# A nanobody against a helix of an AraC family regulator

The target is an AraC family transcriptional regulator from Hydrogenophaga sp. BPS33, or possibly one domain of it.

Target sequence: MPSFSAFRLQSLMEGYDEVLEHRWEPRTFRDMHAQPFAAKAVVASGEMWLTVGDLTRQLRAGDSFEIERDVPYAERYGAEGAVCWVARRHG

Starting nanobody (VHH): QVQLQESGGGLVQPGGSLRLSCIASGRVTDDLDFGWFRQVPGKERTFVSGIAWGSPVIYYVNSVKGRFTISRDRAKNTVYLQMNSLKPEDTAVYYCAAKDTATGRRYWGQGTQVTVSS

Co-folded model of the target and the binder:
């Protein structure tokens, strides 16, 4: 798995506008919500469950996902939390 | 403003090697990231490898790891892509790109054709 700096380089080169590292507290739950931007993310450590529509996927370190602008999703983080690397495209 | 000019493409047999060069001119600063993209007709341009100008950060997509090496020569304002163990699926037009991380601007070269065929 690449470093955060390498993830940032790739993401900015591919046209994303903003790249950040987000640390999630243990057992955090975010109910269905949507963002006004497209995003891609990598789980850098820990684990999470991502729900889009009626499908839930378990994601562990090294796994990635993408959410298009305005698509609702929910997220639950594992017992030890997680660190995610997130790239956003606002336009 | 940054201008990019690629060279080094050509026709090679499977298993062969090529070295692509990208000469950058204009305002080449430590805030630039450089990269190579490739495009097969009918498909969108995809990222291959990248290198920061001002730091040792490098990235490769999985399909080229161990076969391709990106490097830079700061004295010559040049970025290289050494492509070894070439496969027919590496056939594409290769584009050099630069991203100014301070302004968000992206710059593209004109592309150089790489064809891997018996």
């Amino acid at each position: 798995m690449p470093s955060f700096s390498a993830f940032r380089l790739q993401s900015l080169m591919e046209g994303y506008d903003e790249v950040l590292e987000h640390r999630w507290e243990p057992r955090t739950f975010r109910d269905m919500h949507a963002q006004p931007f497209a995003a891609k993310a990598v789980v850098a450590s820990g684990e999470m469950w991502l729900t889009v529509g009626d499908l839930t996927r378990q994601l562990r370190a090294g796994d990635s996902f993408e959410i298009e602008r305005d698509v609702p999703y929910a997220e639950r983080y594992g017992a030890e939390g997680a660190v995610c690397w997130v790239a956003r495209r606002h336009g | 403003q940054v201008q990019l000019q690629e060279s080094g493409g050509g026709l090679v047999q499977p298993g062969g090697s090529l070295r692509l060069s990208c000469i950058a001119s204009g305002r080449v600063t430590d805030d630039l990231d450089f990269g190579w993209f490739r495009q097969v007709p009918g498909k969108e341009r995809t990222f291959v490898s990248g290198i920061a100008w001002g730091s040792p950060v490098i990235y490769y997509v999985n399909s080229v790891k161990g076969r391709f090496t990106i490097s830079r020569d700061r004295a010559k304002n040049t970025v290289y892509l050494q492509m070894n163990s070439l496969k027919p699926e590496d056939t594409a037009v290769y584009y050099c790109a630069a991203k100014d991380t301070a302004t968000g601007r992206r710059y593209w070269g004109q592309g150089t054709q790489v064809t891997v065929s018996s």

Residues are numbered sequentially along each chain, not by an antibody scheme. The site is a helix near the target's N terminus, from about S5 to E14, where the nonpolar L9, L12 and M13 lie among polar neighbours such as R8 and Q10.

The nanobody meets it with both loops and framework. Framework F37 rests on target M13, and F47 on target Q10, M13 and E14. In CDR1, D33 lies against target L9. In CDR2, V57 covers target S5 and L9, while Y59 touches target P2, A6 and Q10 and hydrogen-bonds to Q10. In CDR3, K99 and R106 hydrogen-bond to the backbone of target L12 and M13, respectively.

All structures and effects on binding described here are computed, and none has been measured.

## CDR2 and its neighbours along the helix

The V57T mutant ranks higher than the starting design. Threonine keeps valine's contacts with target S5 and L9 and adds A6, while binder T101 comes to rest on target L12. The two side chains share a branched shape, and a hydroxyl may suit this partly polar end of the helix, although no new hydrogen bond appears. This mutant becomes the current lead.

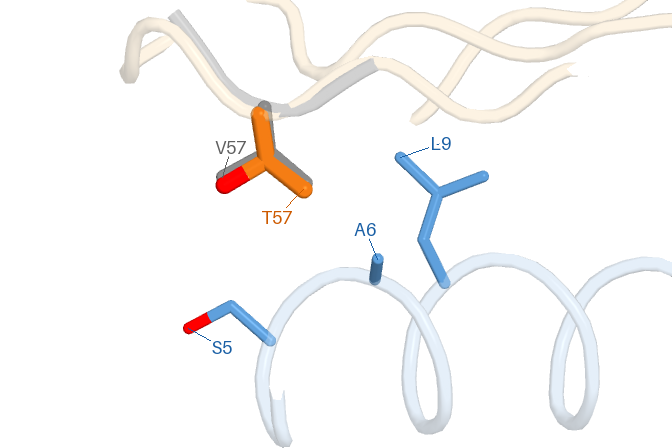
V57T beside target S5, A6 and L9, with the old side chain gray, the new one orange and target residues blue. Only one of the repeated predictions is pictured each time, with dashes for its possible hydrogen bonds; the text counts only contacts that most of the models share.

G50L/T57Y/Y59E, all in CDR2, ranks far lower than the current lead. Before the changes, G50 grazes target L9, T57 fits against target S5, A6 and L9, and Y59 bonds to target Q10. Afterwards the nanobody cannot be placed reliably. Crowding by two larger side chains and loss of the Y59 ring are plausible causes, but they cannot be separated.

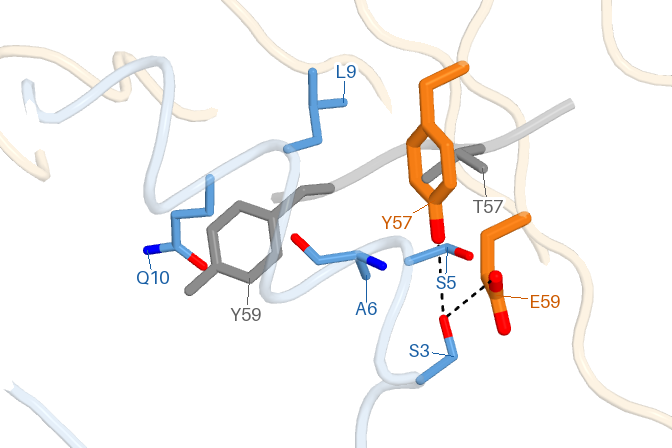
T57Y and Y59E with target S3, S5, A6, L9 and Q10.

With G35K/G50L/Y59L, the design again ranks far lower and has no dependable binding geometry. In the current lead, G35 of CDR1 just reaches target M13, much as G50 does target L9. These glycines may leave room for the helix that lysine and leucine would fill. Leucine also cannot make Y59's hydrogen bond, so no single change takes the blame.

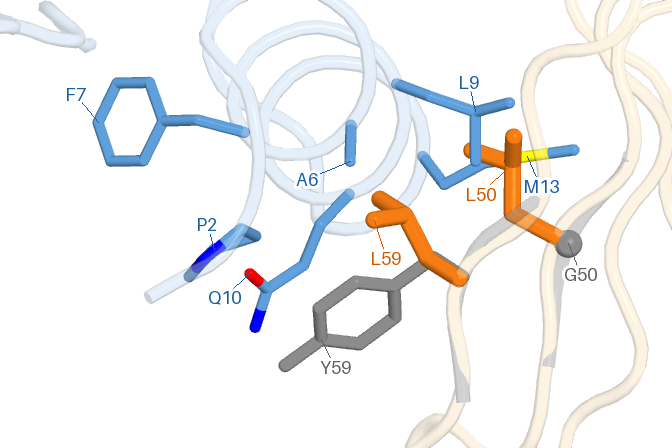
Y59L and G50L, overlaid on the earlier design's pose, with target P2, A6, F7, L9, Q10 and M13.

F34Y/Y59D/T101L changes a residue in each CDR and ranks far lower. The original residues brush target M13, bond to target Q10 and lean on target L12, respectively; the mutant's position is too uncertain to assign contacts. Replacement of Y59 is common to this mutant and the previous two, which suggests that the tyrosine matters without proving it.

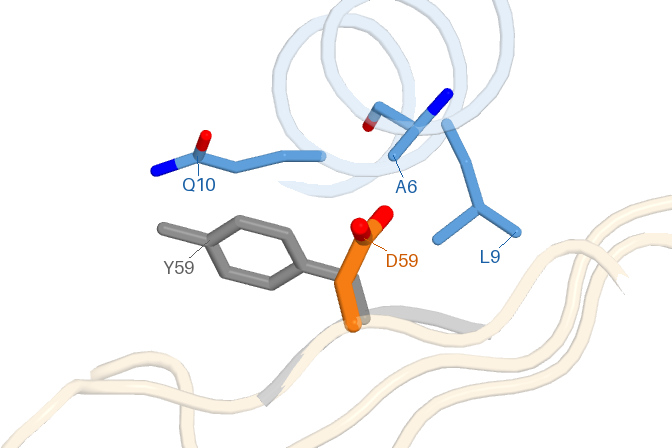
Y59D, overlaid on the earlier design's pose, with target A6, L9 and Q10.

A52P, in CDR2, ranks lower. Alanine only skims target L9, whereas proline presses against it, but binder T57 loses its own contact with that leucine. The rigid ring may shift the loop, gaining one contact at the expense of another. The current lead still carries V57T alone.

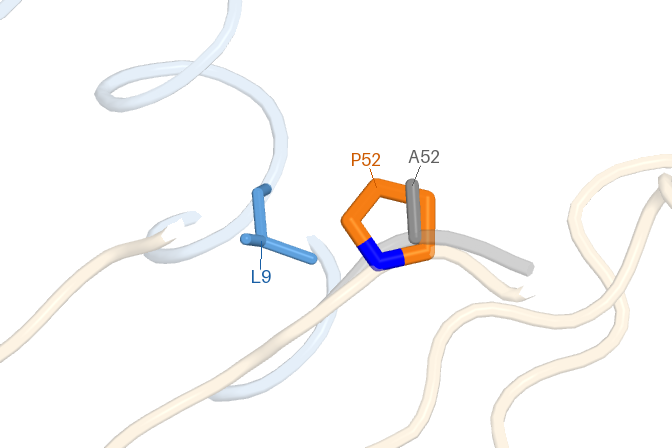
A52P beside target L9.

## CDR3 and the C-terminal end of the helix

K99M leaves the ranking about where it was. The lysine lies against target L12 and M13 and hydrogen-bonds to the L12 backbone; methionine loses the bond and scarcely reaches either residue. Binder R106 now bonds to that backbone, which may compensate, since carbonyls at the end of a helix can accept a bond from either basic side chain. K99 is retained.

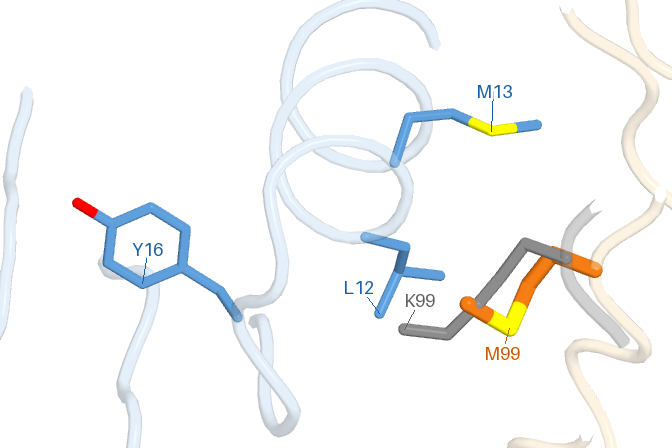
K99M with target L12, M13 and Y16.

The V28I/P56D/R106M mutant ranks higher, and all three changes pass into the current lead. Neither position 28 in CDR1 nor position 56 in CDR2 has a lasting contact with the target, before or after. At 106, arginine's hydrogen bond to the backbone of target M13 gives way to methionine packing against that residue. Nonpolar contact between two methionines is an attractive explanation, but the other changes could act through loop shape or charge, so the gain belongs to the set.

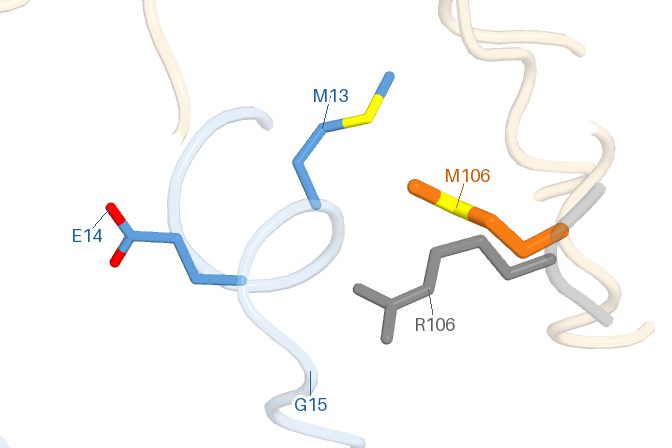
R106M with target M13, E14 and G15.

## The CDR2 contacts with target S5 to Q10

On its own, Y59L ranks lower than the current lead. Leucine still touches target Q10 and also reaches A6, but tyrosine's hydrogen bond to Q10 is gone. Glutamine offers a polar amide, and aliphatic contact apparently does not replace a ring carrying a hydroxyl. Y59 stays.

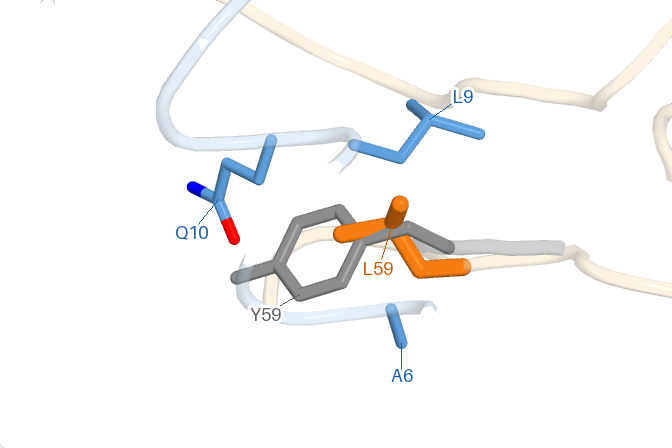
Y59L with target A6, L9 and Q10.

The change T57R sends the design far lower in rank. Threonine nestles against target S5, A6 and L9, whereas the arginine mutant has no trustworthy placement. A long, charged side chain probably fits poorly where the loop runs so close to the helix.

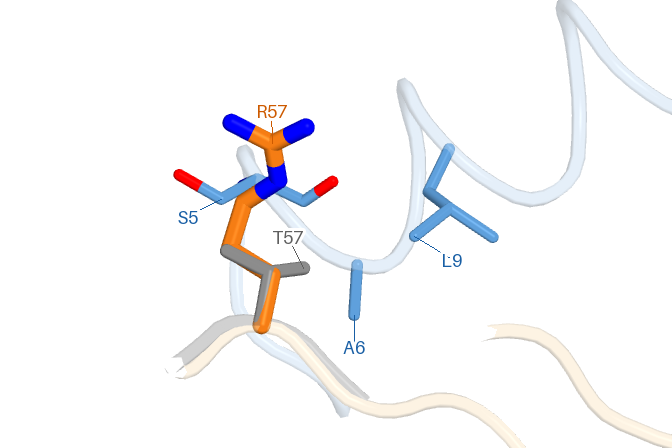
T57R, overlaid on the earlier design's pose, with target S5, A6 and L9.

## CDR1 and CDR3 around target L12 and M13

T101Y, in CDR3, ranks far lower. Threonine makes only glancing contact with target L12 in the current lead, while tyrosine lies against both R8 and L12 of the target. The added contact does not explain the drop, and T101 is kept.

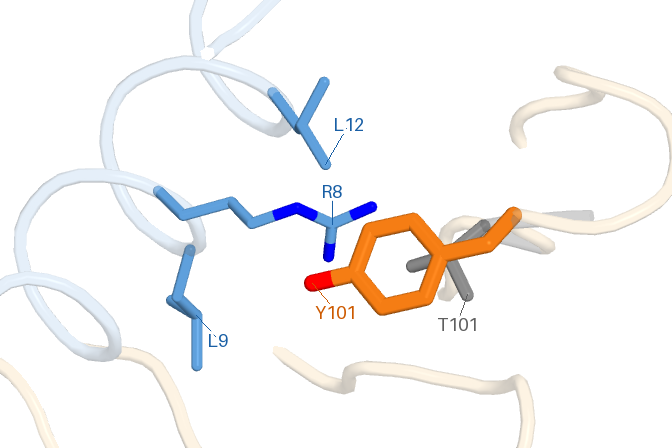
T101Y with target R8, L9 and L12.

In CDR1, D33L ranks higher and joins the current lead. Aspartate touches only target L9, whereas leucine spans L9, L12 and M13; binder K99 meanwhile loses its contact with target M13. Burying a carboxylate against nonpolar side chains costs it favourable interactions with water. Leucine probably removes that cost while covering more of the helix's hydrophobic face.

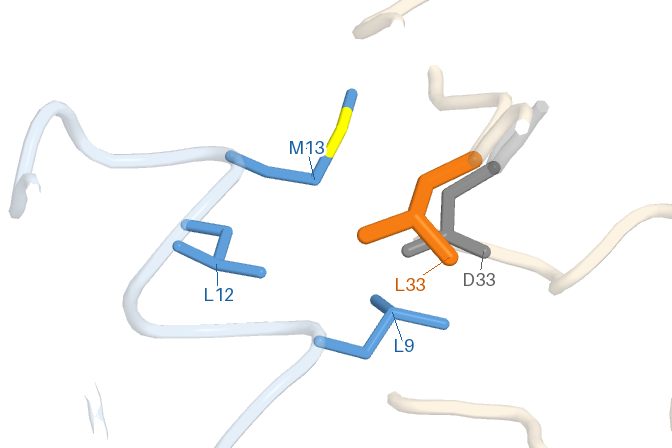
D33L with target L9, L12 and M13.

Repeated with L33 in place, T101Y ranks lower than the current lead. Threonine lightly touches target R8 and L12; tyrosine settles on L12, and binder Y59 gains contact with target A6. Again the contacts give no clear reason, but tyrosine is disfavoured here in both backgrounds.

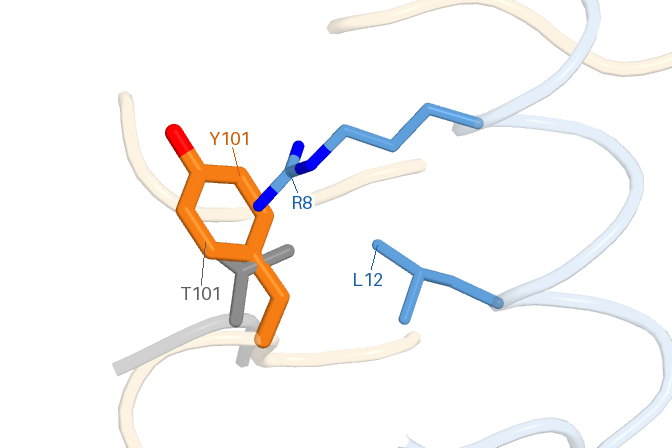
T101Y with target R8 and L12.

F34K, next to L33 in CDR1, ranks lower. Both residues make only marginal contact with target M13, so the interface does not account for the result. This position usually points into the core of a nanobody, where a charged lysine could disturb the support for the loop. F34 remains.

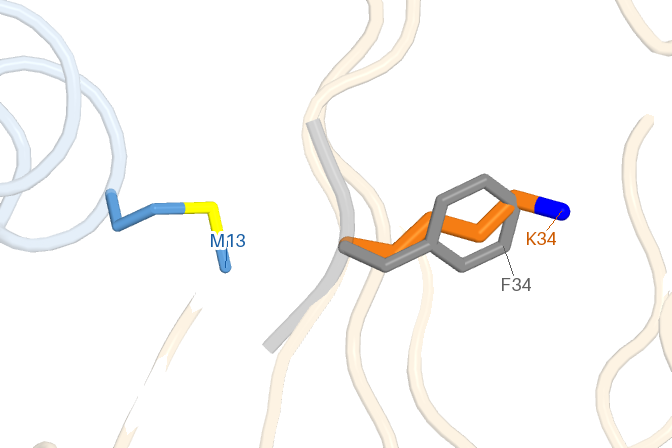
F34K beside target M13.

## The floor and rim of the binding surface

The reversion T57V ranks about level with the current lead. Valine holds on to target S5 and L9 and gives up A6. Threonine's earlier advantage therefore seems to depend on the surrounding sequence, and neither its hydroxyl nor the contact with target A6 looks essential. T57 is carried forward.

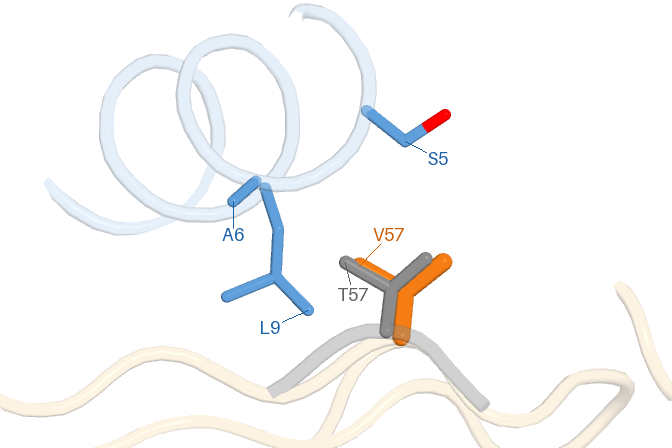
T57V with target S5, A6 and L9.

For F34I/G50L/A97Y, the ranking is far lower. Originally, F34 and the CDR3 residue A97 just reach target M13, and G50 just reaches target L9. The mutant is modelled in a different pose, with L50 against target V71, Y97 grazing target E68, and I34 making no sustained contact. Added bulk may exclude the helix from its former seat. Every mutant containing G50L ranks far lower, although that change is never tested alone.

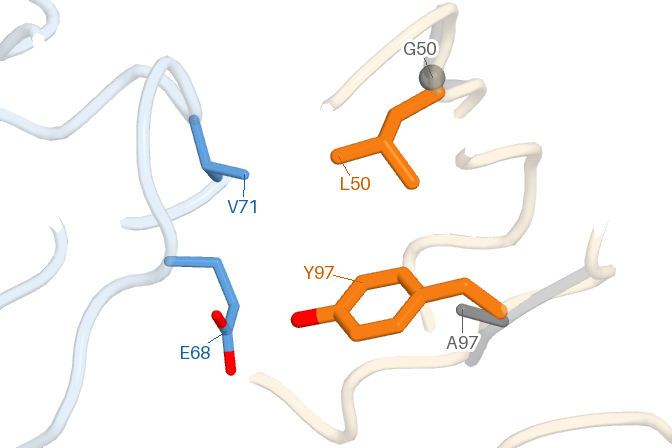
G50L and A97Y with target E68 and V71, the earlier binder overlaid on the new pose.

T101D makes little difference to the ranking. In place of threonine's faint contacts with target R8 and L12, aspartate forms a salt bridge with R8. Binder Y59 also gains contact with target A6, and binder K99 a hydrogen bond to the backbone of target Y16. The cost of stripping water from the charges may offset these additions, and the change is not adopted.

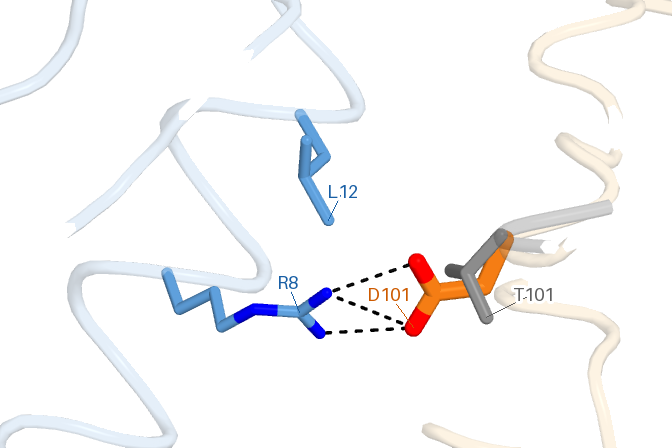
T101D with target R8 and L12.

## The interface as a whole

The best design carries V28I/D33L/P56D/V57T/R106M. It ranks far higher than the start, and its interface is predicted with confidence.

Final sequence: QVQLQESGGGLVQPGGSLRLSCIASGRITDDLLFGWFRQVPGKERTFVSGIAWGSDTIYYVNSVKGRFTISRDRAKNTVYLQMNSLKPEDTAVYYCAAKDTATGRMYWGQGTQVTVSS

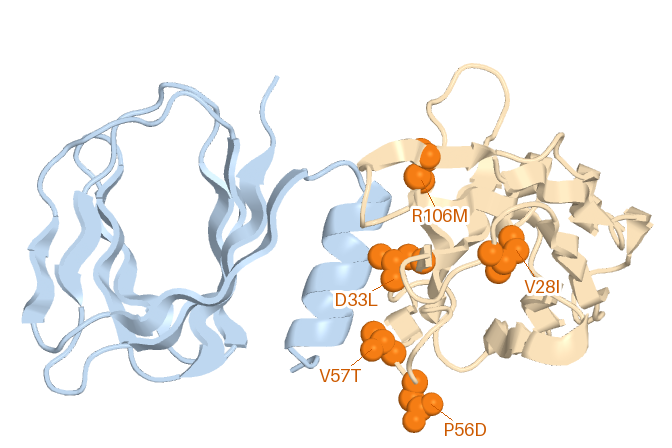
The final complex, with the target pale blue, the binder pale orange and side chains that differ from the start as orange spheres.

The predictions favour a nonpolar surface opposite target L9, L12 and M13. Leucine at binder position 33 reaches across this patch, supported by framework F37 on target M13 and F47 along target L9, Q10, M13 and E14; neither phenylalanine is varied. Methionine at 106 is favoured as part of a set with I28 and D56.

Around that centre, the predictions prefer a compact, branched residue at binder position 57, either threonine or valine, and tyrosine at 59 to bond with target Q10. Binder K99 bonds to the backbone of target L12, although methionine does about as well while R106 is there to take over. Binder position 101 accepts threonine or aspartate, with no evident reward for a salt bridge.

The binder changes to avoid are arginine at 57, leucine at 59, proline at 52, lysine at 34 and tyrosine at 101. Positions 35, 50 and 97 are probably best left small, though that evidence comes only from combined changes. Predicted binding to this helix benefits more from matching its hydrophobic face, and leaving room for it, than from simply adding contacts.